The starting design is a 68-residue helical minibinder directed at a TNase-like domain-containing protein from Pollutimonas.

Target sequence: MDGTVSGGRRVSASCVTDGPAGYVKVTRLLFCLILASTSGSAAGQICTISSVLDGDSLRVHCSQQEEMTQVRLAQIDAPELRQEHGKASRSFLRFICPVGMKVRIESRGQGQHKHTLGTVICNEINANIAMVMAGHAWAYSRYSPATKMHKLQDKARANHTGLWRRPDPVAPWEFRKMGR

Starting design: MDEFEKFEPELIAMLKVMSEEERKKIKERLEKKIKEQEKKGKRSGSKKSREYKQLRFILKVMERFEEQ

This is the structural model for those sequences.
Amino acid sequence: MDGTVSGGRRVSASCVTDGPAGYVKVTRLLFCLILASTSGSAAGQICTISSVLDGDSLRVHCSQQEEMTQVRLAQIDAPELRQEHGKASRSFLRFICPVGMKVRIESRGQGQHKHTLGTVICNEINANIAMVMAGHAWAYSRYSPATKMHKLQDKARANHTGLWRRPDPVAPWEFRKMGR
Amino acid sequence: MDEFEKFEPELIAMLKVMSEEERKKIKERLEKKIKEQEKKGKRSGSKKSREYKQLRFILKVMERFEEQ
Repeated sequence: MDGTVSGGRRVSASCVTDGPAGYVKVTRLLFCLILASTSGSAAGQICTISSVLDGDSLRVHCSQQEEMTQVRLAQIDAPELRQEHGKASRSFLRFICPVGMKVRIESRGQGQHKHTLGTVICNEINANIAMVMAGHAWAYSRYSPATKMHKLQDKARANHTGLWRRPDPVAPWEFRKMGR
Repeated sequence: MDEFEKFEPELIAMLKVMSEEERKKIKERLEKKIKEQEKKGKRSGSKKSREYKQLRFILKVMERFEEQ
């Protein structure tokens, strides 16, 4: 009836459980040490702000890297610089994440060459959240419109905060279509 | 300082969007971080950092907000 597949657990090539004996222990220890040293995934990085490009983009220099990385703030979309409120949006991001500050970047996906999508923590402030709460960026979600970010946007809108002082602000993605 | 003061309206706007409980939690985190920065400065003898000054300014704005 049920196909009993005991091997549903994929062993990452190297951690096969063997029989007893200390002989096996030594082998497993060496094997795990090699894997640990080759493991490259990192949850967050400490980087230094090099410049604030606009309300949702930064350039940073991360430790142990020679080249700068461009970071896009995940889950938000800020007005373009040439768009209404765009310069104010950048100014606020520069206030909370000023040039020279050491910040923590939590990648939301392995970025392309020199580009990262992530959450930026500036002096204990979640910049992604702060931008939405202050009315300097729109909530943007690829998968679900009923996120915490959208609820924060609704509150900012209801209080006419920042860009929501206008009754019909143009979304950045709509603005970009107009100039194409 | 003077640089920070121009962002007080934005900080006030953020505080208005937050619930009272959220504001209390953030204030506690800021106070904890400020104490950590003061302790670090004493040991190293270093001057107050940009991060420390930012935290102090935000806390000052939060306290003014509460008095209203």

The binder's first helix lays Phe4, Phe7 and Leu11 against target Phe95, Glu10 against Phe92 and His136, and Met14 against Phe92, Ala130, Met133 and Ala134. From the third helix, Glu51 rests on target Met101 and Asn123, Phe57 meets Phe95, and Gln54 hydrogen-bonds to Asn123 and the backbone of Phe95 and Ile96.

All structures and binding outcomes here are computed, not measured. Each step mutates the best design so far, called the reference, and is compared with it.

## Step 1: Glu10Leu

Glu10Leu, within the binding region, is predicted to strongly disfavor binding. Glu10 lies against target Phe92 and His136, whereas the variant cannot be placed reliably on the target. Leucine cannot hydrogen-bond through its side chain, so the loss suggests that a polar group matters beside the histidine. The reference stands.

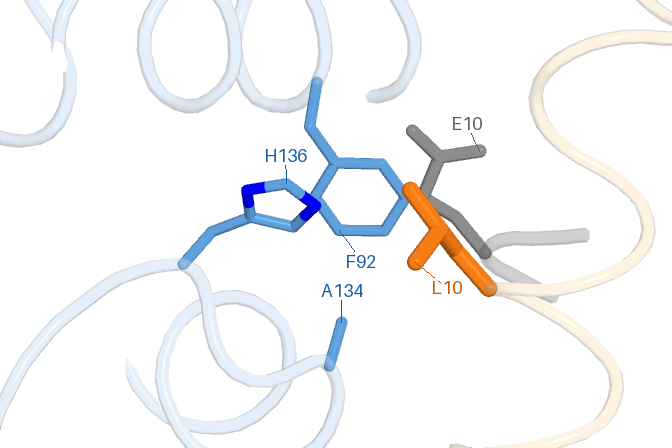
Glu10Leu near target Phe92, Ala134 and His136, with the old side chain gray, the new one orange and target residues blue. These views use one predicted model apiece and draw its polar contacts as dashes; the discussion ignores those that don't recur across predictions.

## Step 2: Lys33Met

For this binder, Lys33Met hinders predicted binding and is discarded. Lys33, in the second helix, only grazes target Asn123, while methionine settles against Glu124. The added contact may not repay the loss of a positive charge near that acidic residue.

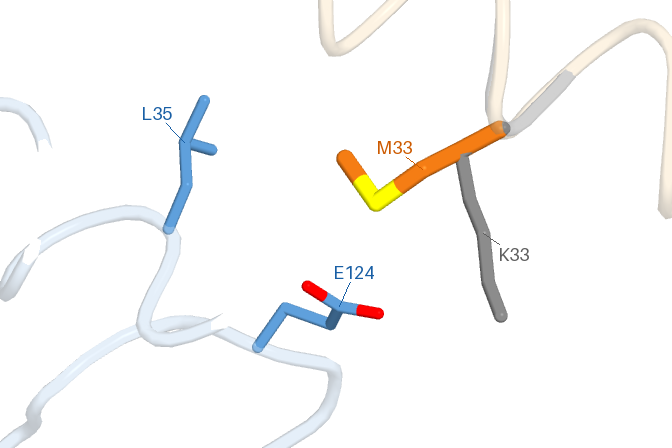
Lys33Met near target Leu35 and Glu124, with the old binder superposed on the new pose.

## Step 3: Val17Ile, Ile26Val, Glu51Phe

Predicted affinity following Val17Ile, Ile26Val and Glu51Phe turns out essentially unchanged. Ile17 adds target Met133 to valine's contact with Lys155, and Val26 finds target Leu30. However, Phe51 leaves Met101 and only brushes Asn123, and binder Met18 loses Met133 as the pose shifts. Gains and losses may cancel, and none of the mutations is kept.

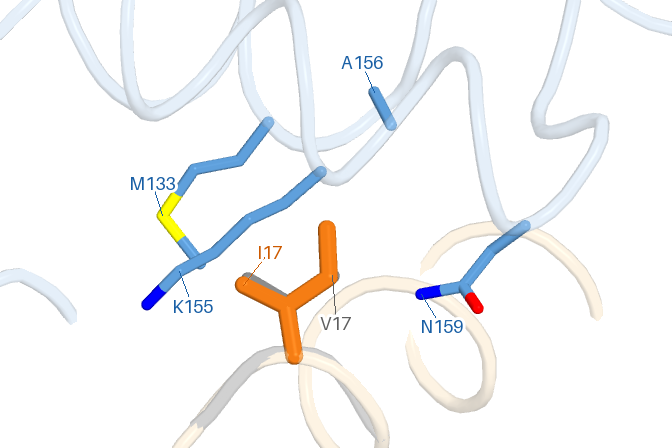
Val17Ile near target Met133, Lys155, Ala156 and Asn159, with the old binder superposed on the new pose.

## Step 4: Phe4Val

Phe4Val, in the binding region, has a roughly neutral influence on modelled binding. Valine still leans on target Phe95, suggesting that a smaller nonpolar group serves as well as a ring here. The reference retains Phe4.

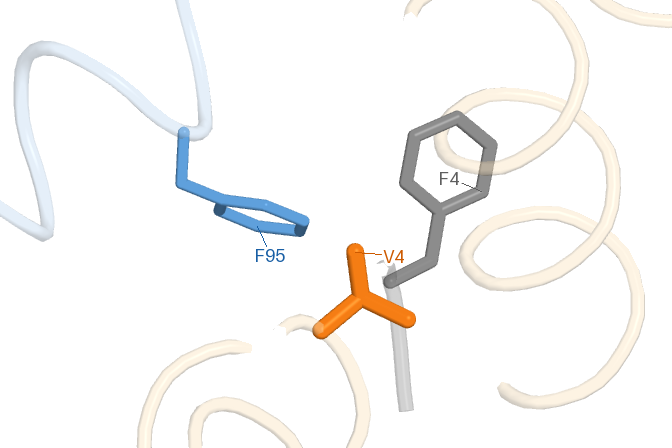
Phe4Val beside target Phe95.

## Step 5: Phe7Met, Ala13Glu, Glu51Lys

Together, Phe7Met, Ala13Glu and Glu51Lys severely hinder predicted binding and are dropped. No dependable complex emerges. The mutations remove a ring from target Ser91, Phe92 and Phe95, put a larger, charged residue beside Thr161, and reverse the charge next to Met101 and Asn123. Any of these could be responsible.

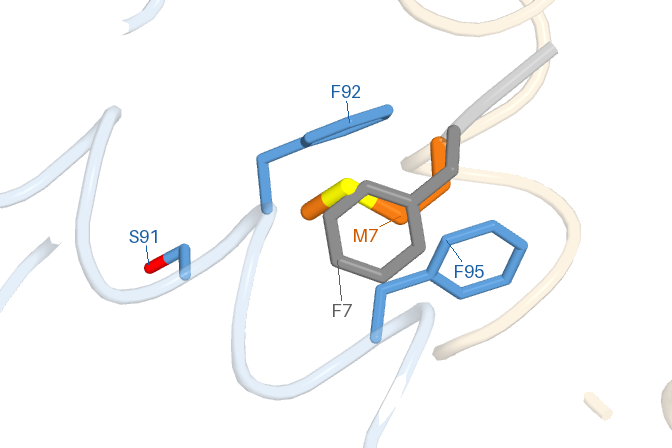
Phe7Met near target Ser91, Phe92 and Phe95.

## Step 6: Glu51Asp

Computed affinity following Glu51Asp turns out higher, and this variant becomes the reference. Aspartate keeps the negative charge and the contact with target Met101 but no longer packs against Asn123. The shorter side chain may fit this loop more easily, though the contacts alone do not explain the gain.

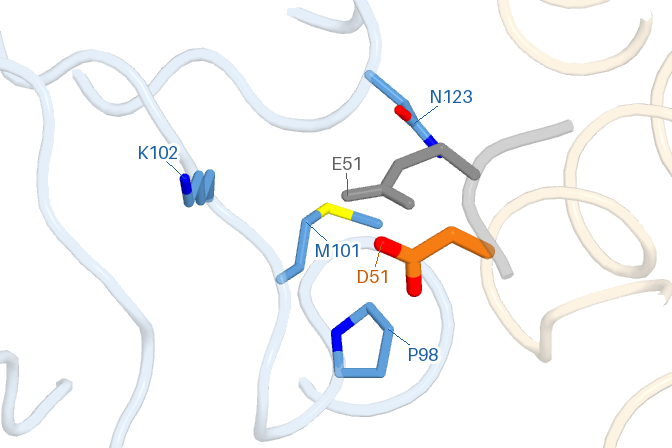
Glu51Asp near target Pro98, Met101, Lys102 and Asn123.

## Step 7: Gln54Asn

Gln54Asn, within the binding region, is expected to disfavor binding and is not adopted. Asparagine holds the hydrogen bond to the target's Phe95 backbone but loses those to the Ile96 backbone and Asn123. Binder Asp51 bonds to Asn123 instead and leaves Met101. An amide one methylene shorter apparently cannot span glutamine's partners.

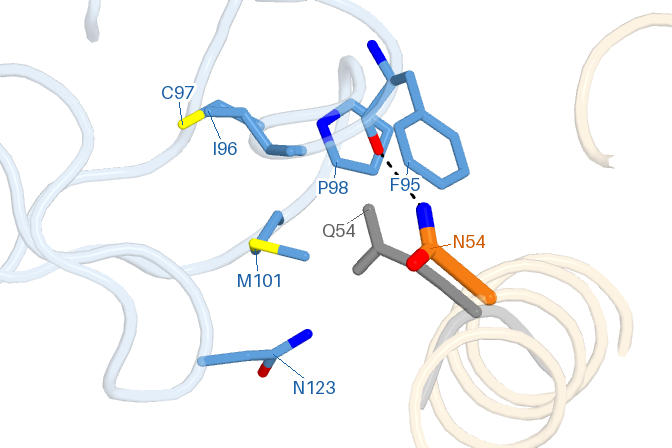
Gln54Asn near target Phe95, Ile96, Pro98, Met101 and Asn123.

## Step 8: Glu10Gln, Leu30Ile, Ile58Glu

For this binder, Glu10Gln, Leu30Ile and Ile58Glu greatly hinder modelled binding, so the reference stays. Gln10 preserves glutamate's contacts, including a hydrogen bond to target His136. Ile30 loses a faint contact with Asn123, and Glu58 puts a charge near nonpolar Phe95 and Ile125. Elsewhere, binder Asp51 leaves Met101, and Gln54 loses its bonds to Ile96 and Asn123. The third helix seems unsettled, but no single mutation can be blamed.

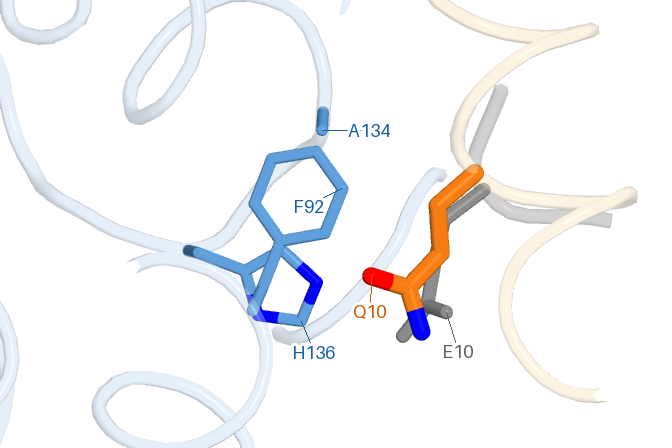
Glu10Gln near target Phe92, Ala134 and His136.

## Step 9: Glu3Gln, Phe4Asp, Phe57Met

Predicted affinity following Glu3Gln, Phe4Asp and Phe57Met turns out much lower, and the set is discarded. Position 3 has no stable target contact either way. Met57 still meets target Phe95, but Asp4 hardly reaches it. Since valine is tolerated at position 4, the cost could lie in the charge there, the lost ring at 57, or both.

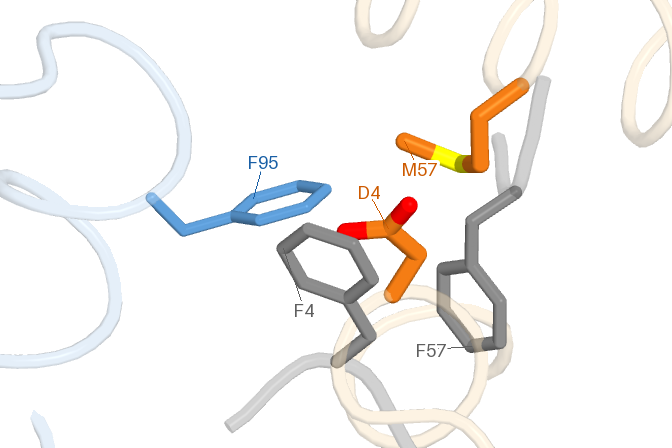
Phe57Met and Phe4Asp around target Phe95.

## Step 10: Val17Ile

Val17Ile, within the binding region, is predicted to favor binding and joins the reference. Here both valine and isoleucine touch target Met133 and Lys155, so the extra carbon probably fills the same nonpolar space more snugly. In step 3, the accompanying mutations may have masked this benefit.

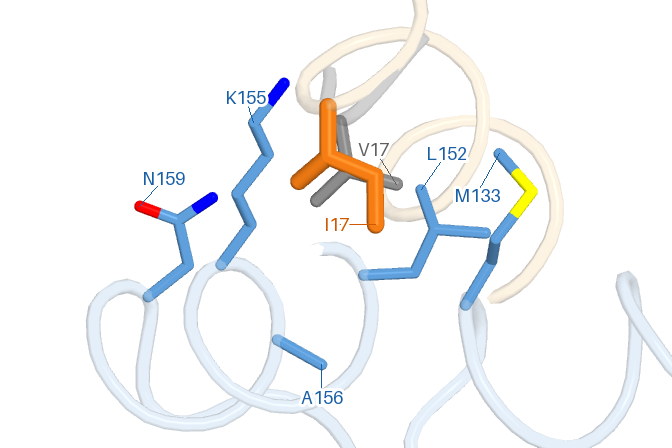
Val17Ile near target Met133, Leu152, Lys155, Ala156 and Asn159.

## Step 11: Gln54Asn

For the updated binder, Gln54Asn sharply hinders predicted binding and is rejected. Asn54 packs against target Phe95 and bonds to its backbone, but again misses Ile96 and Asn123. Binder Asp51 also loses a backbone hydrogen bond with Asn123, while Arg29 gains contact with target Glu124. The repeated loss supports a need for glutamine's reach.

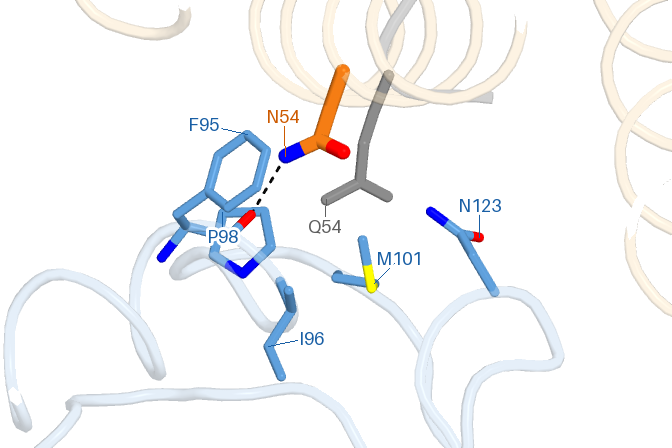
Gln54Asn near target Phe95, Ile96, Pro98, Met101 and Asn123.

## Step 12: Glu10Met, Met14Leu, Gln54Trp

Computed affinity following Glu10Met, Met14Leu and Gln54Trp turns out far lower, and the reference stands. The variant has no credible binding pose. It removes the polar group beside target His136, puts a branched side chain against Phe92 and Met133, and replaces the bridging amide with a bulky ring. Steps 1, 7 and 11 make positions 10 and 54 suspects, but Met14Leu cannot be judged separately.

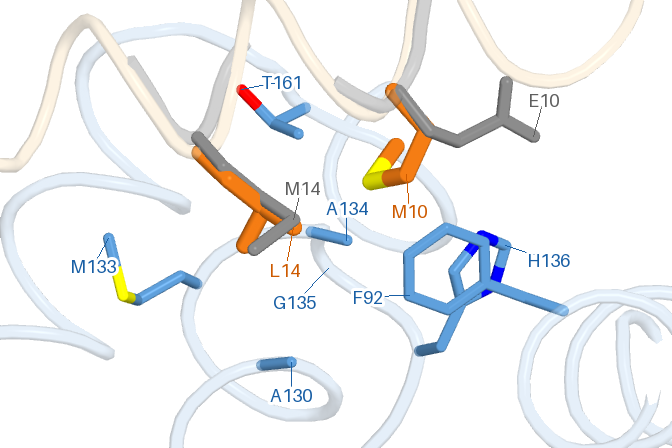
Met14Leu and Glu10Met near target Phe92, Met133, Ala134 and His136, with the variant superposed on the earlier pose.

## Step 13: Phe7Tyr, Glu10Asp, Arg29Lys

Phe7Tyr, Glu10Asp and Arg29Lys together favor predicted binding and are all carried forward. Tyr7 keeps the ring against target Ser91, Phe92 and Phe95 while adding hydrogen bonds to the Ser91 side chain and backbone. Asp10 gives up Ala134 but stays on Phe92 and bonds to His136. Lys29 rests on acidic Glu124, which arginine only skims. Each is a plausible contributor, and their shares are unknown.

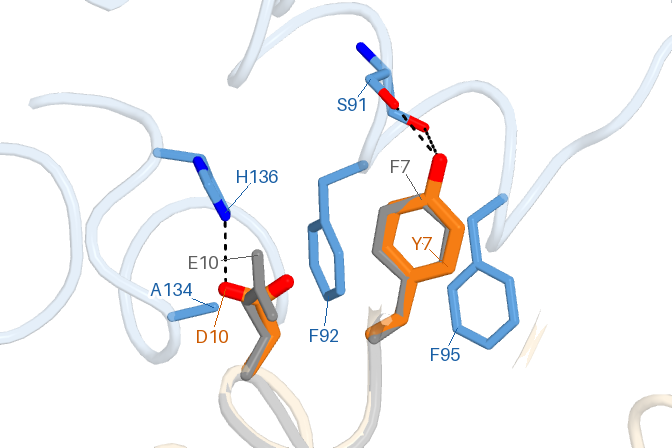
Phe7Tyr and Glu10Asp near target Ser91, Phe92, Phe95, Ala134 and His136.

## Step 14: Lys40Ala

For this binder, Lys40Ala is about binding-neutral in the model and is not kept. Neither side chain at this second-helix position makes lasting contact with the target, which probably explains the indifference.

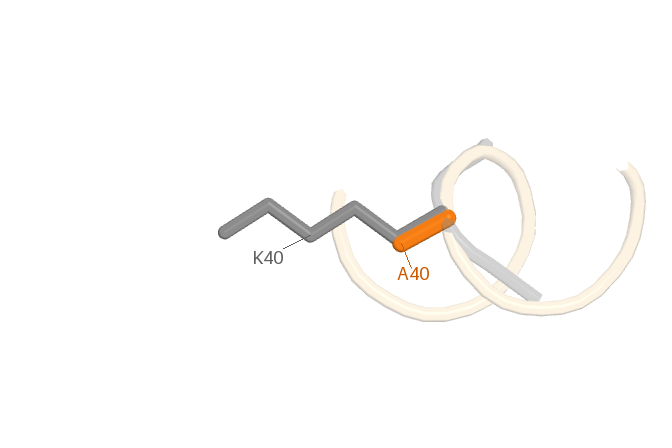
Lys40Ala, with no target residue close enough to be drawn.

## Step 15: Leu55Lys

Predicted affinity following Leu55Lys turns out lower, so leucine stays. Both residues touch target Asn123, but binder Arg50 loses its contact with Pro98 and its hydrogen bond to the Phe95 backbone, and Asp51 leaves Met101. The lysine may disturb how its neighbors sit on the target.

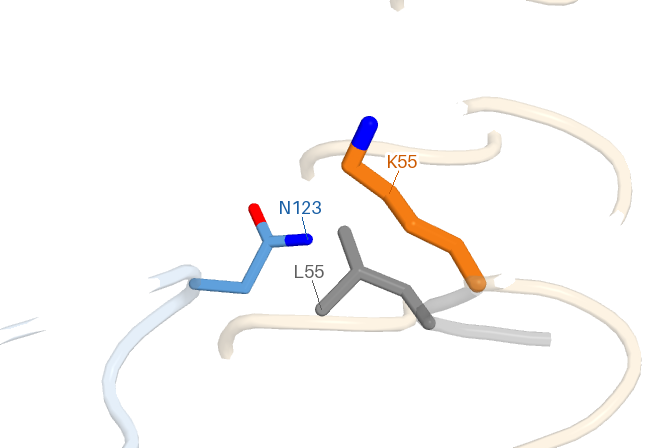
Leu55Lys beside target Asn123.

## Step 16: Asp2Lys

Asp2Lys, outside the binding region, has a largely neutral influence on predicted binding. Neither residue engages the target steadily, so the charge reversal probably goes unfelt. The reference is unchanged.

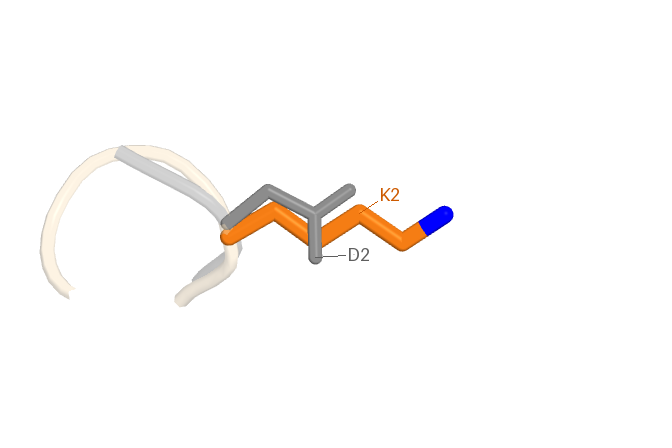
Asp2Lys, with no target residue near enough to be shown.

## What the target favors

The best design is the reference from step 13, carrying Phe7Tyr, Glu10Asp, Val17Ile, Arg29Lys and Glu51Asp. It is predicted to bind far better than the start, through a confidently modelled interface.

Final design: MDEFEKYEPDLIAMLKIMSEEERKKIKEKLEKKIKEQEKKGKRSGSKKSRDYKQLRFILKVMERFEEQ

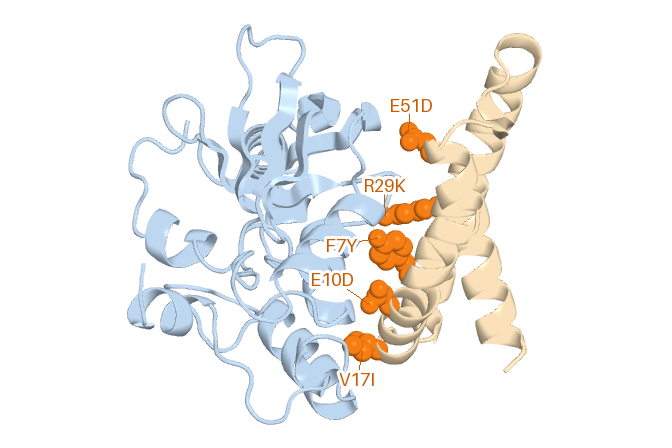
The final complex, with the target pale blue, the binder pale orange and side chains that differ from the start as orange spheres.

The predictions favor nonpolar cover for target Phe92, Phe95 and Met133, supplied by binder positions 4, 7, 11, 14, 17, 18 and 57. Position 4 accepts valine, while 17 prefers isoleucine to valine. Around this patch, the best design places tyrosine at 7 to reach Ser91, aspartate at 10 beside His136, and lysines at 29 and 33 against Glu124, although the choices at 7, 10 and 29 are supported only jointly.

On the third helix, the predictions favor aspartate at 51, leucine at 55, and glutamine at 54 to bridge Asn123 and the backbone of Phe95 and Ile96. They argue against a nonpolar residue at 10, a shorter amide at 54, methionine at 33, lysine at 55 and, less certainly, added charge beside Phe95.